The target is kinesin light chain from Rotaria, possibly a single domain of it.

Target sequence: MGDYSKALEFYEKDLEITKKALPSNHPELAISYNNIGQVYNSMGDYSKALEFYEQAHKIKEKALPSNHRELAISYNNIGQVYSDMGDYSKALEFYEQAHKIKEKAGLPS

Starting minibinder: MEERIREVFEEVKDEPYGEIAFHHYKGIVEQARENGFSLKEELEESLEALEEIEPSEETKPFIEARKEVIRAALEELN

Here is the predicted structure of the unmutated complex.
Amino acid sequence: MGDYSKALEFYEKDLEITKKALPSNHPELAISYNNIGQVYNSMGDYSKALEFYEQAHKIKEKALPSNHRELAISYNNIGQVYSDMGDYSKALEFYEQAHKIKEKAGLPS
Amino acid sequence: MEERIREVFEEVKDEPYGEIAFHHYKGIVEQARENGFSLKEELEESLEALEEIEPSEETKPFIEARKEVIRAALEELN
Repeated sequence: MGDYSKALEFYEKDLEITKKALPSNHPELAISYNNIGQVYNSMGDYSKALEFYEQAHKIKEKALPSNHRELAISYNNIGQVYSDMGDYSKALEFYEQAHKIKEKAGLPS
Repeated sequence: MEERIREVFEEVKDEPYGEIAFHHYKGIVEQARENGFSLKEELEESLEALEEIEPSEETKPFIEARKEVIRAALEELN
């Protein structure tokens, strides 16, 4: 679905209910934040995209081992925002973090 | 895979919270594909995390809708 406002409507409702239903450190809440961040990045609102992606990252760091694949996804997402902003030095830092996790996880085959 | 996701959507779209739950997990499917991760493993972890929560009466329909979406998706993967 390419309609950003409709996608954002669903994800904001998802976040609202998820916050009520689950602990603040629950992995499902990280999914909610990540989805919203992705929509904002597609819209070009990089400040909001980073805000939500960083919230998702904080939850994953607390809930998961440091080499967990979900942290690689988180680093890639943040790196993509910096790349879209034109901060390629910062983007590379985050992409390298994701790569290190993928290497430790044995990816690719 | 996208056809399987669409089939899950058709099963749940008419339920309370079904459409929201579908969109919630659609992002994971896309990211697992982009990063080469097992979709089955991602969905099983999400299901386990949800099963560890004891929902209130107010939030129970939301939690169950998420579990139903995950179970339907896992069934389609097998």

All structures and binding outcomes here were computed, not measured.

## E19W/E42G

In the starting binder, the first reference, E19 lay against target F10, and E42 formed a salt bridge with target R69, close to target E70. For E19W/E42G, predicted affinity fell. W19 still touched target F10, but G42 hardly reached target R69, so the lost charge pair was a plausible cause.

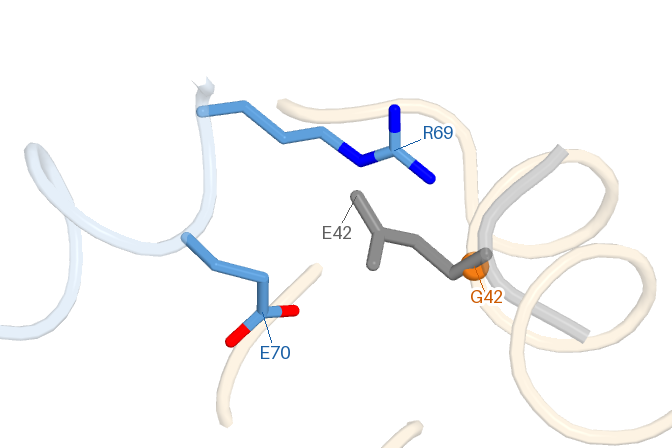
E42G beside target R69 and E70, with the old side chain gray, the new one orange and target residues blue. Only one of the repeated predictions is pictured each time, with dashes for its possible hydrogen bonds; the text counts only contacts that most of the models share.

## H24N/R66K

Binder H24 hydrogen-bonded to target D14, E28 and N35, while R66 bridged target D14 and E28 and bonded to T18. Under H24N/R66K, modelled affinity moved downward. N24 only grazed the target, and K66 lost the bridge to target E28. Asparagine may have been too short, or lysine less able than arginine to span two carboxylates.

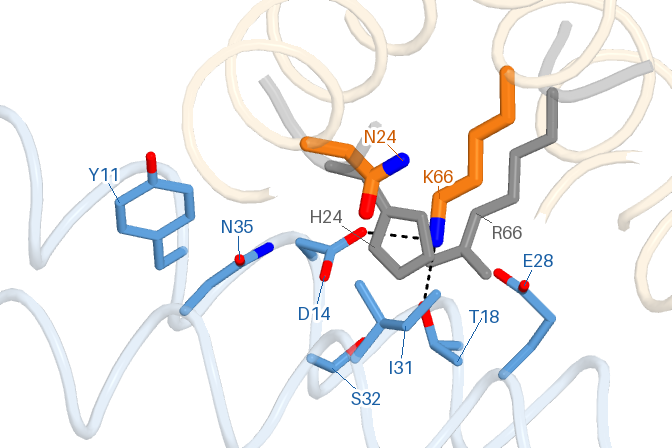
H24N/R66K with target D14, T18, E28 and N35.

## H23Y/A49Q

Binder H23 rested on target F10 and Y11, and A49 had a backbone hydrogen bond with target H26. Predicted binding was stronger for H23Y/A49Q, which became the reference. Y23 kept both aromatic neighbours, and Q49 added packing on target P27. Either larger side chain could have helped by covering more surface.

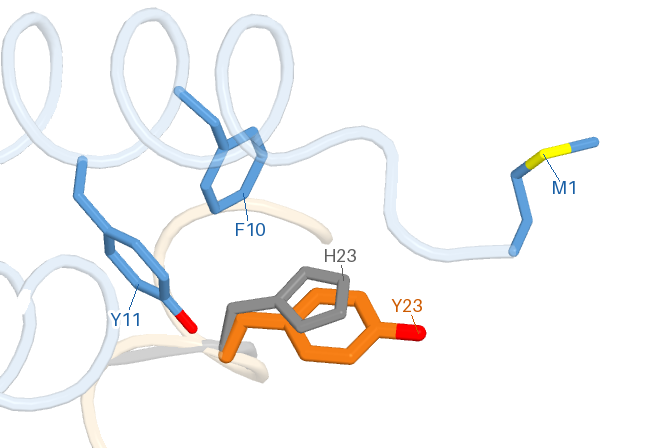
H23Y beside target F10 and Y11.

## H24Y/G36I

Binder H24 retained its polar network around target D14 and E28; loop residue G36 had no lasting contact. Against the reference, H24Y/G36I was predicted to make a poorer binder. Y24 bonded to target E28 and packed on I31, but binder Y25 and Q31 lost their bonds to target E28 and Q38, respectively. I36 gained no steady partner.

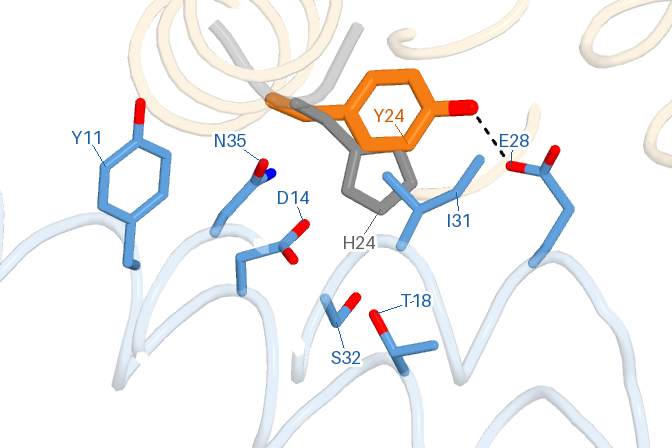
H24Y with target D14, E28 and I31.

## H24Y/E30R

The same H24 mutation was paired with one at binder E30, which had no steady target partner. For H24Y/E30R, computed affinity rose, and both were kept. Y24 sat much as in the previous variant, the same neighbouring bonds disappeared, and R30 reached target Q38. The opposite outcomes suggested that R30 helped, that I36 had hurt a loop suited to flexible glycine, or both.

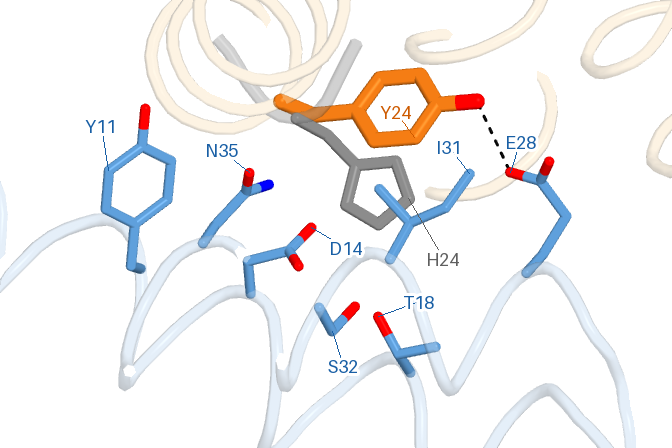
H24Y among target E28, I31 and N35.

## E41G/E58F

Binder E41 made a backbone hydrogen bond with target R69, and E58 brushed target K20. Under E41G/E58F, predicted affinity dropped sharply. Neither new residue held a contact. Glycine may have loosened the third helix, and both mutations removed acids near positive target residues.

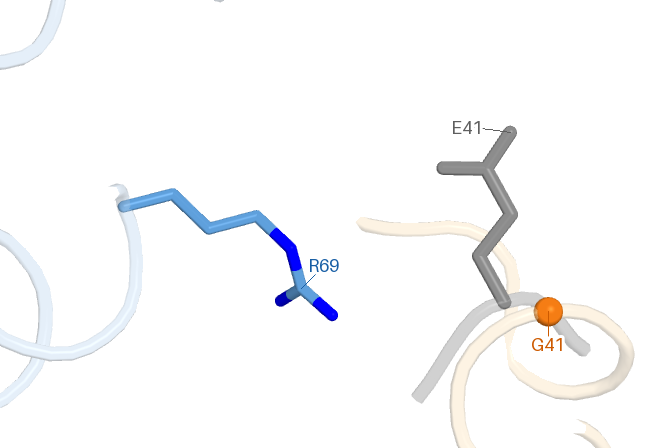
E41G beside target R69.

## Y23H/Y24A/F62Y

Binder Y23 covered target A7, F10 and Y11; Y24 engaged target E28 and I31; F62 lay on target I17 and T18. Modelled binding was far weaker for Y23H/Y24A/F62Y. H23 no longer reached target A7, and A24 made only glancing contacts. Y62 bonded to target D14, while binder R66 lost hydrogen bonds. Removing both tyrosines probably mattered, though Y62 could have shared the blame.

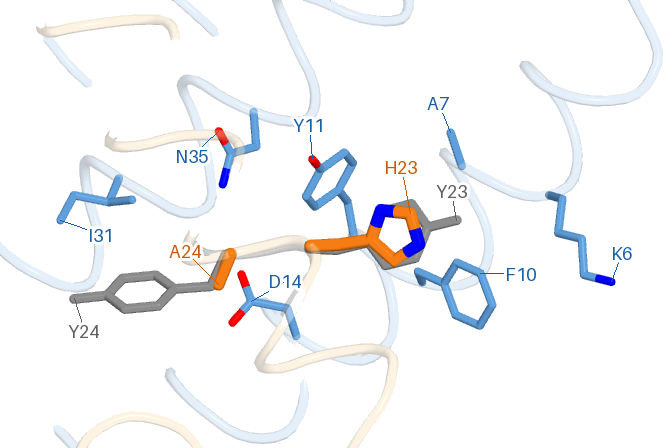
Y23H/Y24A with target A7, F10, Y11 and I31.

## K26L/Q49W

Binder K26 grazed target Y11, and Q49 now leaned on target E28. K26L/Q49W was predicted to make a better binder and became the reference. L26 stayed peripheral, whereas W49 spread across target P27, E28, L64 and H68. The broad indole ring, well suited to proline and leucine surfaces, was the likelier contributor.

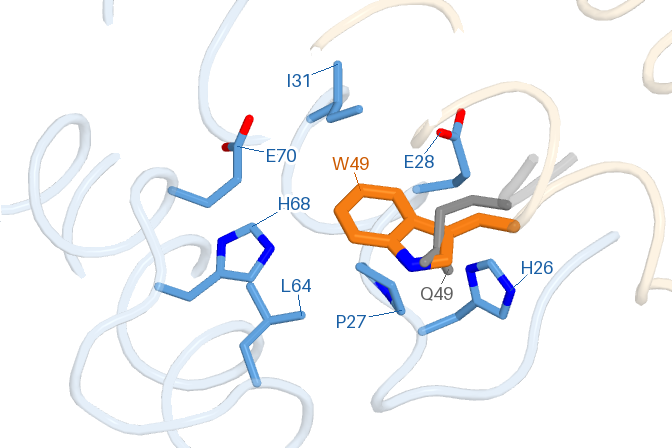
Q49W with target P27, E28, L64 and H68.

## Y23E/N35S

Binder Y23 spanned target A7, F10 and Y11, and N35 touched target I73. For Y23E/N35S, predicted affinity fell steeply. S35 kept its contact, but E23 lost target A7 and put a charge against the aromatic pair, probably a poor substitute for a ring.

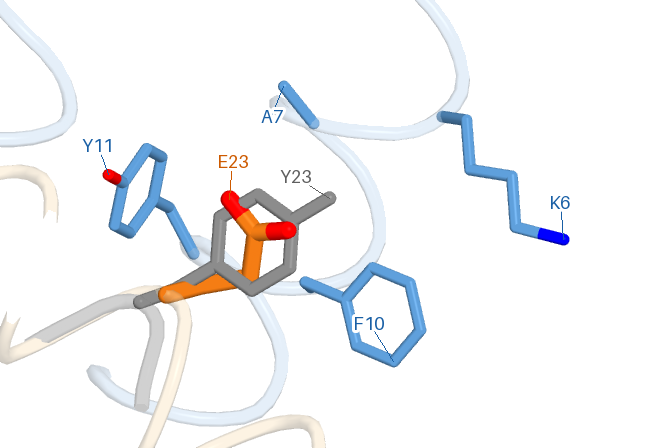
Y23E beside target A7, F10 and Y11.

## L26D/E34S

Binder L26 and E34 only skimmed target Y11 and Q38, respectively. Under L26D/E34S, computed affinity moved far downward. Both replacements remained marginal, and binder R30 left target Q38. The contacts hardly explained so large a drop; aspartate and serine may have destabilized the second helix.

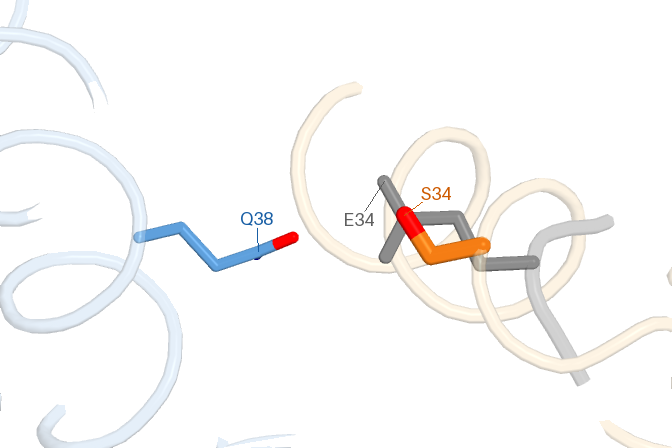
E34S near target Q38.

## Q31S/W49A

Binder Q31 packed on target I73 and bonded to N77, while W49 covered the patch around target P27 and L64. Predicted binding was weaker for Q31S/W49A. Both small replacements barely reached the target. This fitted a useful role for the tryptophan, although the loss of Q31's hydrogen bond could also have counted.

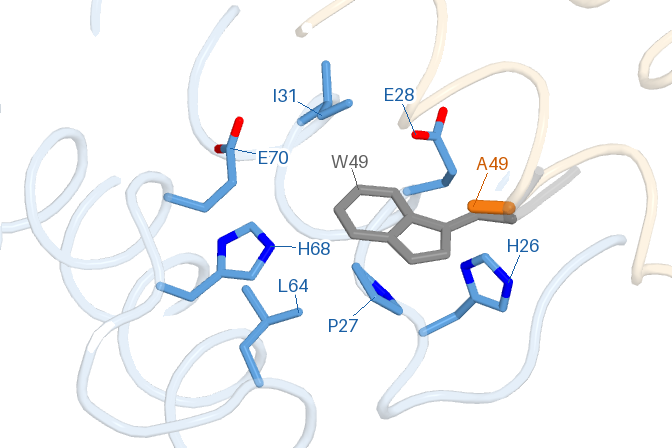
W49A with target P27, E28, L64 and H68.

## Y23V/T59Q

Binder Y23 sat on target A7, F10 and Y11, and T59 on target K20 and A21. Y23V/T59Q was predicted to make a much poorer binder. V23 lost target A7, and Q59 lost target K20. As with histidine and glutamate, the replacement at 23 apparently lacked tyrosine's reach, though none was tested alone.

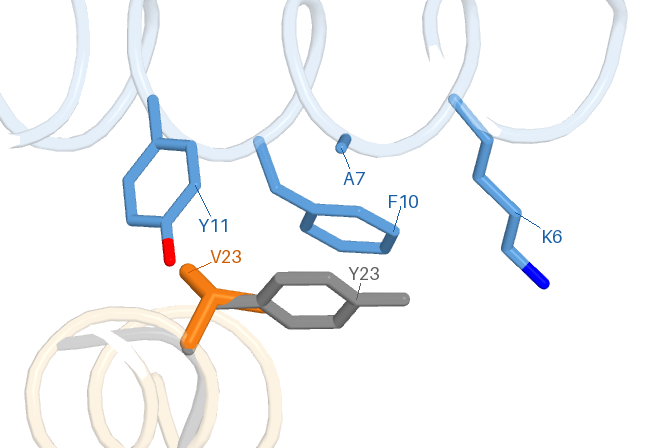
Y23V beside target A7, F10 and Y11.

## F62M/R66Q

Binder F62 touched target D14, I17 and T18; R66 bridged target D14 and E28 and bonded to T18 and S32. For F62M/R66Q, modelled affinity fell a long way. M62 kept most of its packing, but Q66 held only a hydrogen bond to target D14. Losing the positive charge between two acids seemed the main cost.

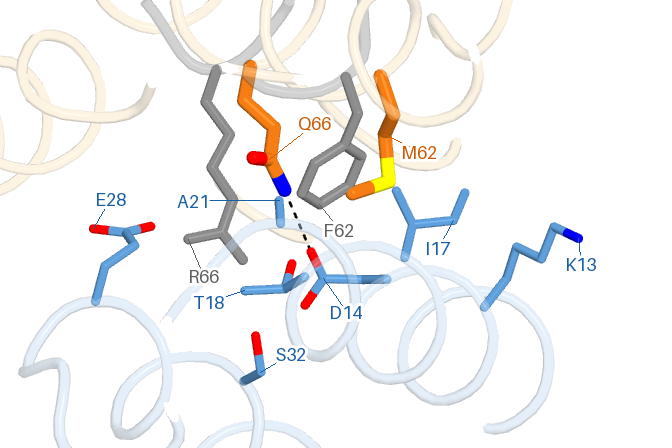
F62M/R66Q with target D14, I17, T18 and E28.

## E19R/R66E

Binder E19 lay on target F10, and R66 still paired with both target acids. Under E19R/R66E, predicted affinity moved sharply downward. R19 preserved its packing, while E66 placed a negative charge beside target D14. Repulsion in place of salt bridges was the likely reason.

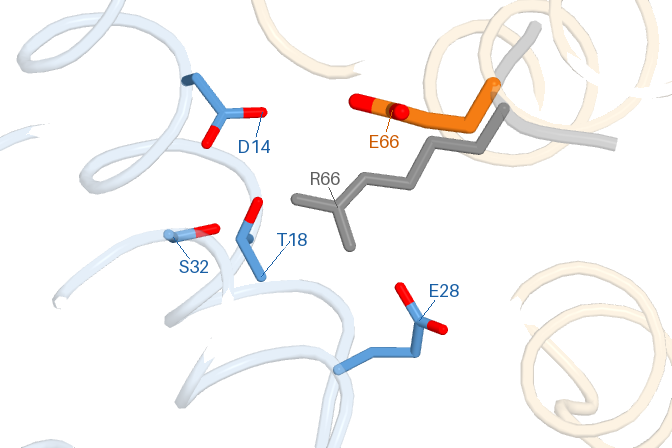
R66E near target D14 and E28.

## R30K/I53V/F62A

Binder R30 touched target Q38, I53 touched target L22 and H26, and F62 covered target D14, I17 and T18. Computed binding was stronger for R30K/I53V/F62A, which became the reference. K30 and V53 kept the same partners, A62 retained only target I17, and binder I20 now reached that residue too. Less bulk may have let the helices settle closer, but the contacts gave no clear explanation.

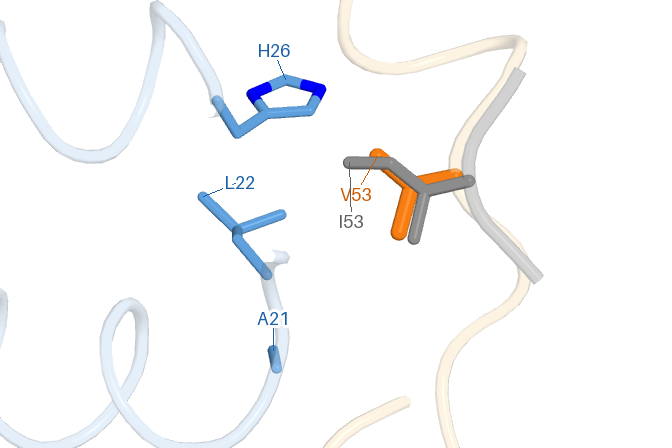
I53V beside target L22 and H26.

## Q31N/V53D

Binder Q31 bonded to target N34 and packed on I73, while V53 lay against target L22 and H26. Q31N/V53D was predicted to make a far poorer binder. N31 found hydrogen bonds to target Q38 and N77 but left I73; D53 bonded to target H26 but left L22. The new polar contacts apparently could not replace the hydrophobic packing.

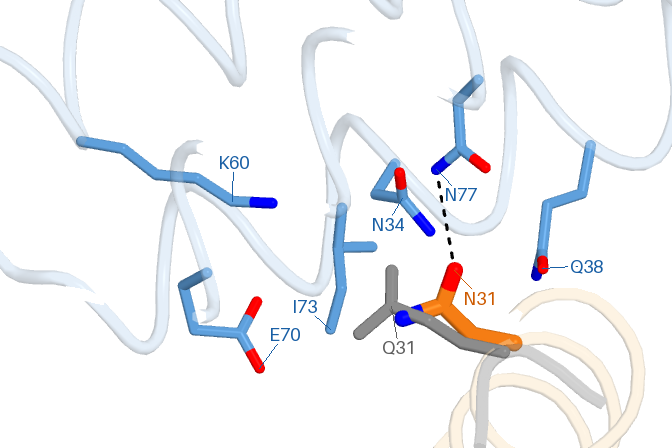
Q31N with target N34, Q38, I73 and N77.

## Y17H/L26F/L50V

Binder Y17 packed on target I17, L26 brushed target Y11, and L50 rested on target E28. For Y17H/L26F/L50V, predicted affinity fell heavily. F26 and V50 kept their predecessors' contacts, but H17 slipped almost off target I17, and binder I20 lost it too. Uncovering that hydrophobic residue may have been costly.

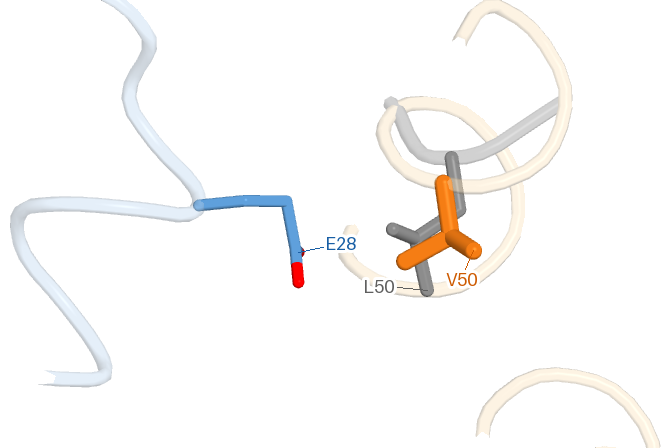
L50V beside target E28.

## I28V/K30L

Binder I28 had no persistent contact by this point, and K30 leaned on target Q38. Under I28V/K30L, modelled affinity hardly moved, so the reference stayed. V28 grazed target I31 and N35, and L30 still packed on target Q38, suggesting that position 30 did not need a positive charge.

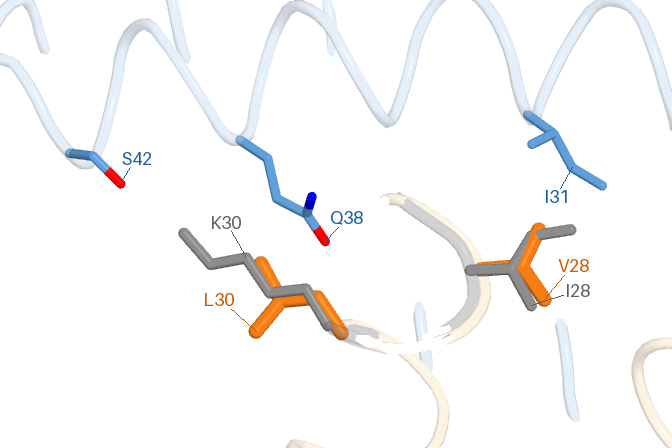
I28V/K30L with target I31, Q38 and S42.

## The final design

The best design carried H23Y/H24Y/K26L/E30K/A49W/I53V/F62A relative to the start. It was predicted to bind far better, with a confidently modelled interface.

Final sequence: MEERIREVFEEVKDEPYGEIAFYYYLGIVKQARENGFSLKEELEESLEWLEEVEPSEETKPAIEARKEVIRAALEELN

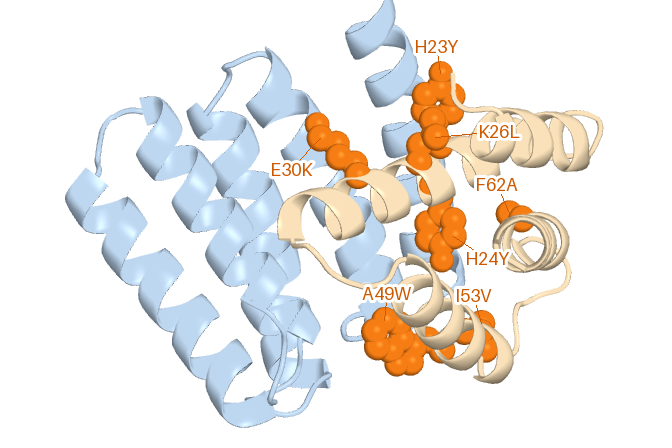
The final complex, with the target pale blue, the binder pale orange and side chains that differ from the start as orange spheres.

The predictions favored large aromatics on the binder: Y23 over target A7, F10 and Y11, W49 over target P27, L64 and H68, and, less certainly, Y24 against target E28 and I31. They also favored arginine at 66 between target D14 and E28, since every variant replacing it fared worse. Acidic binder residues at 41, 42 and 45 remained around target R69.

Elsewhere, the preferred designs kept Y17 on target I17, Q31 on target I73, and a hydrophobic residue at 53 against target L22. Position 30 accepted arginine, lysine or leucine, and alanine sufficed at 62.

Because mutations always came in groups, these assignments remained inferences. The predictions argued against shrinking the aromatic anchors, placing acids at binder positions 23, 26, 53 or 66, introducing glycine into the third helix, and trading hydrophobic packing for extra hydrogen bonds.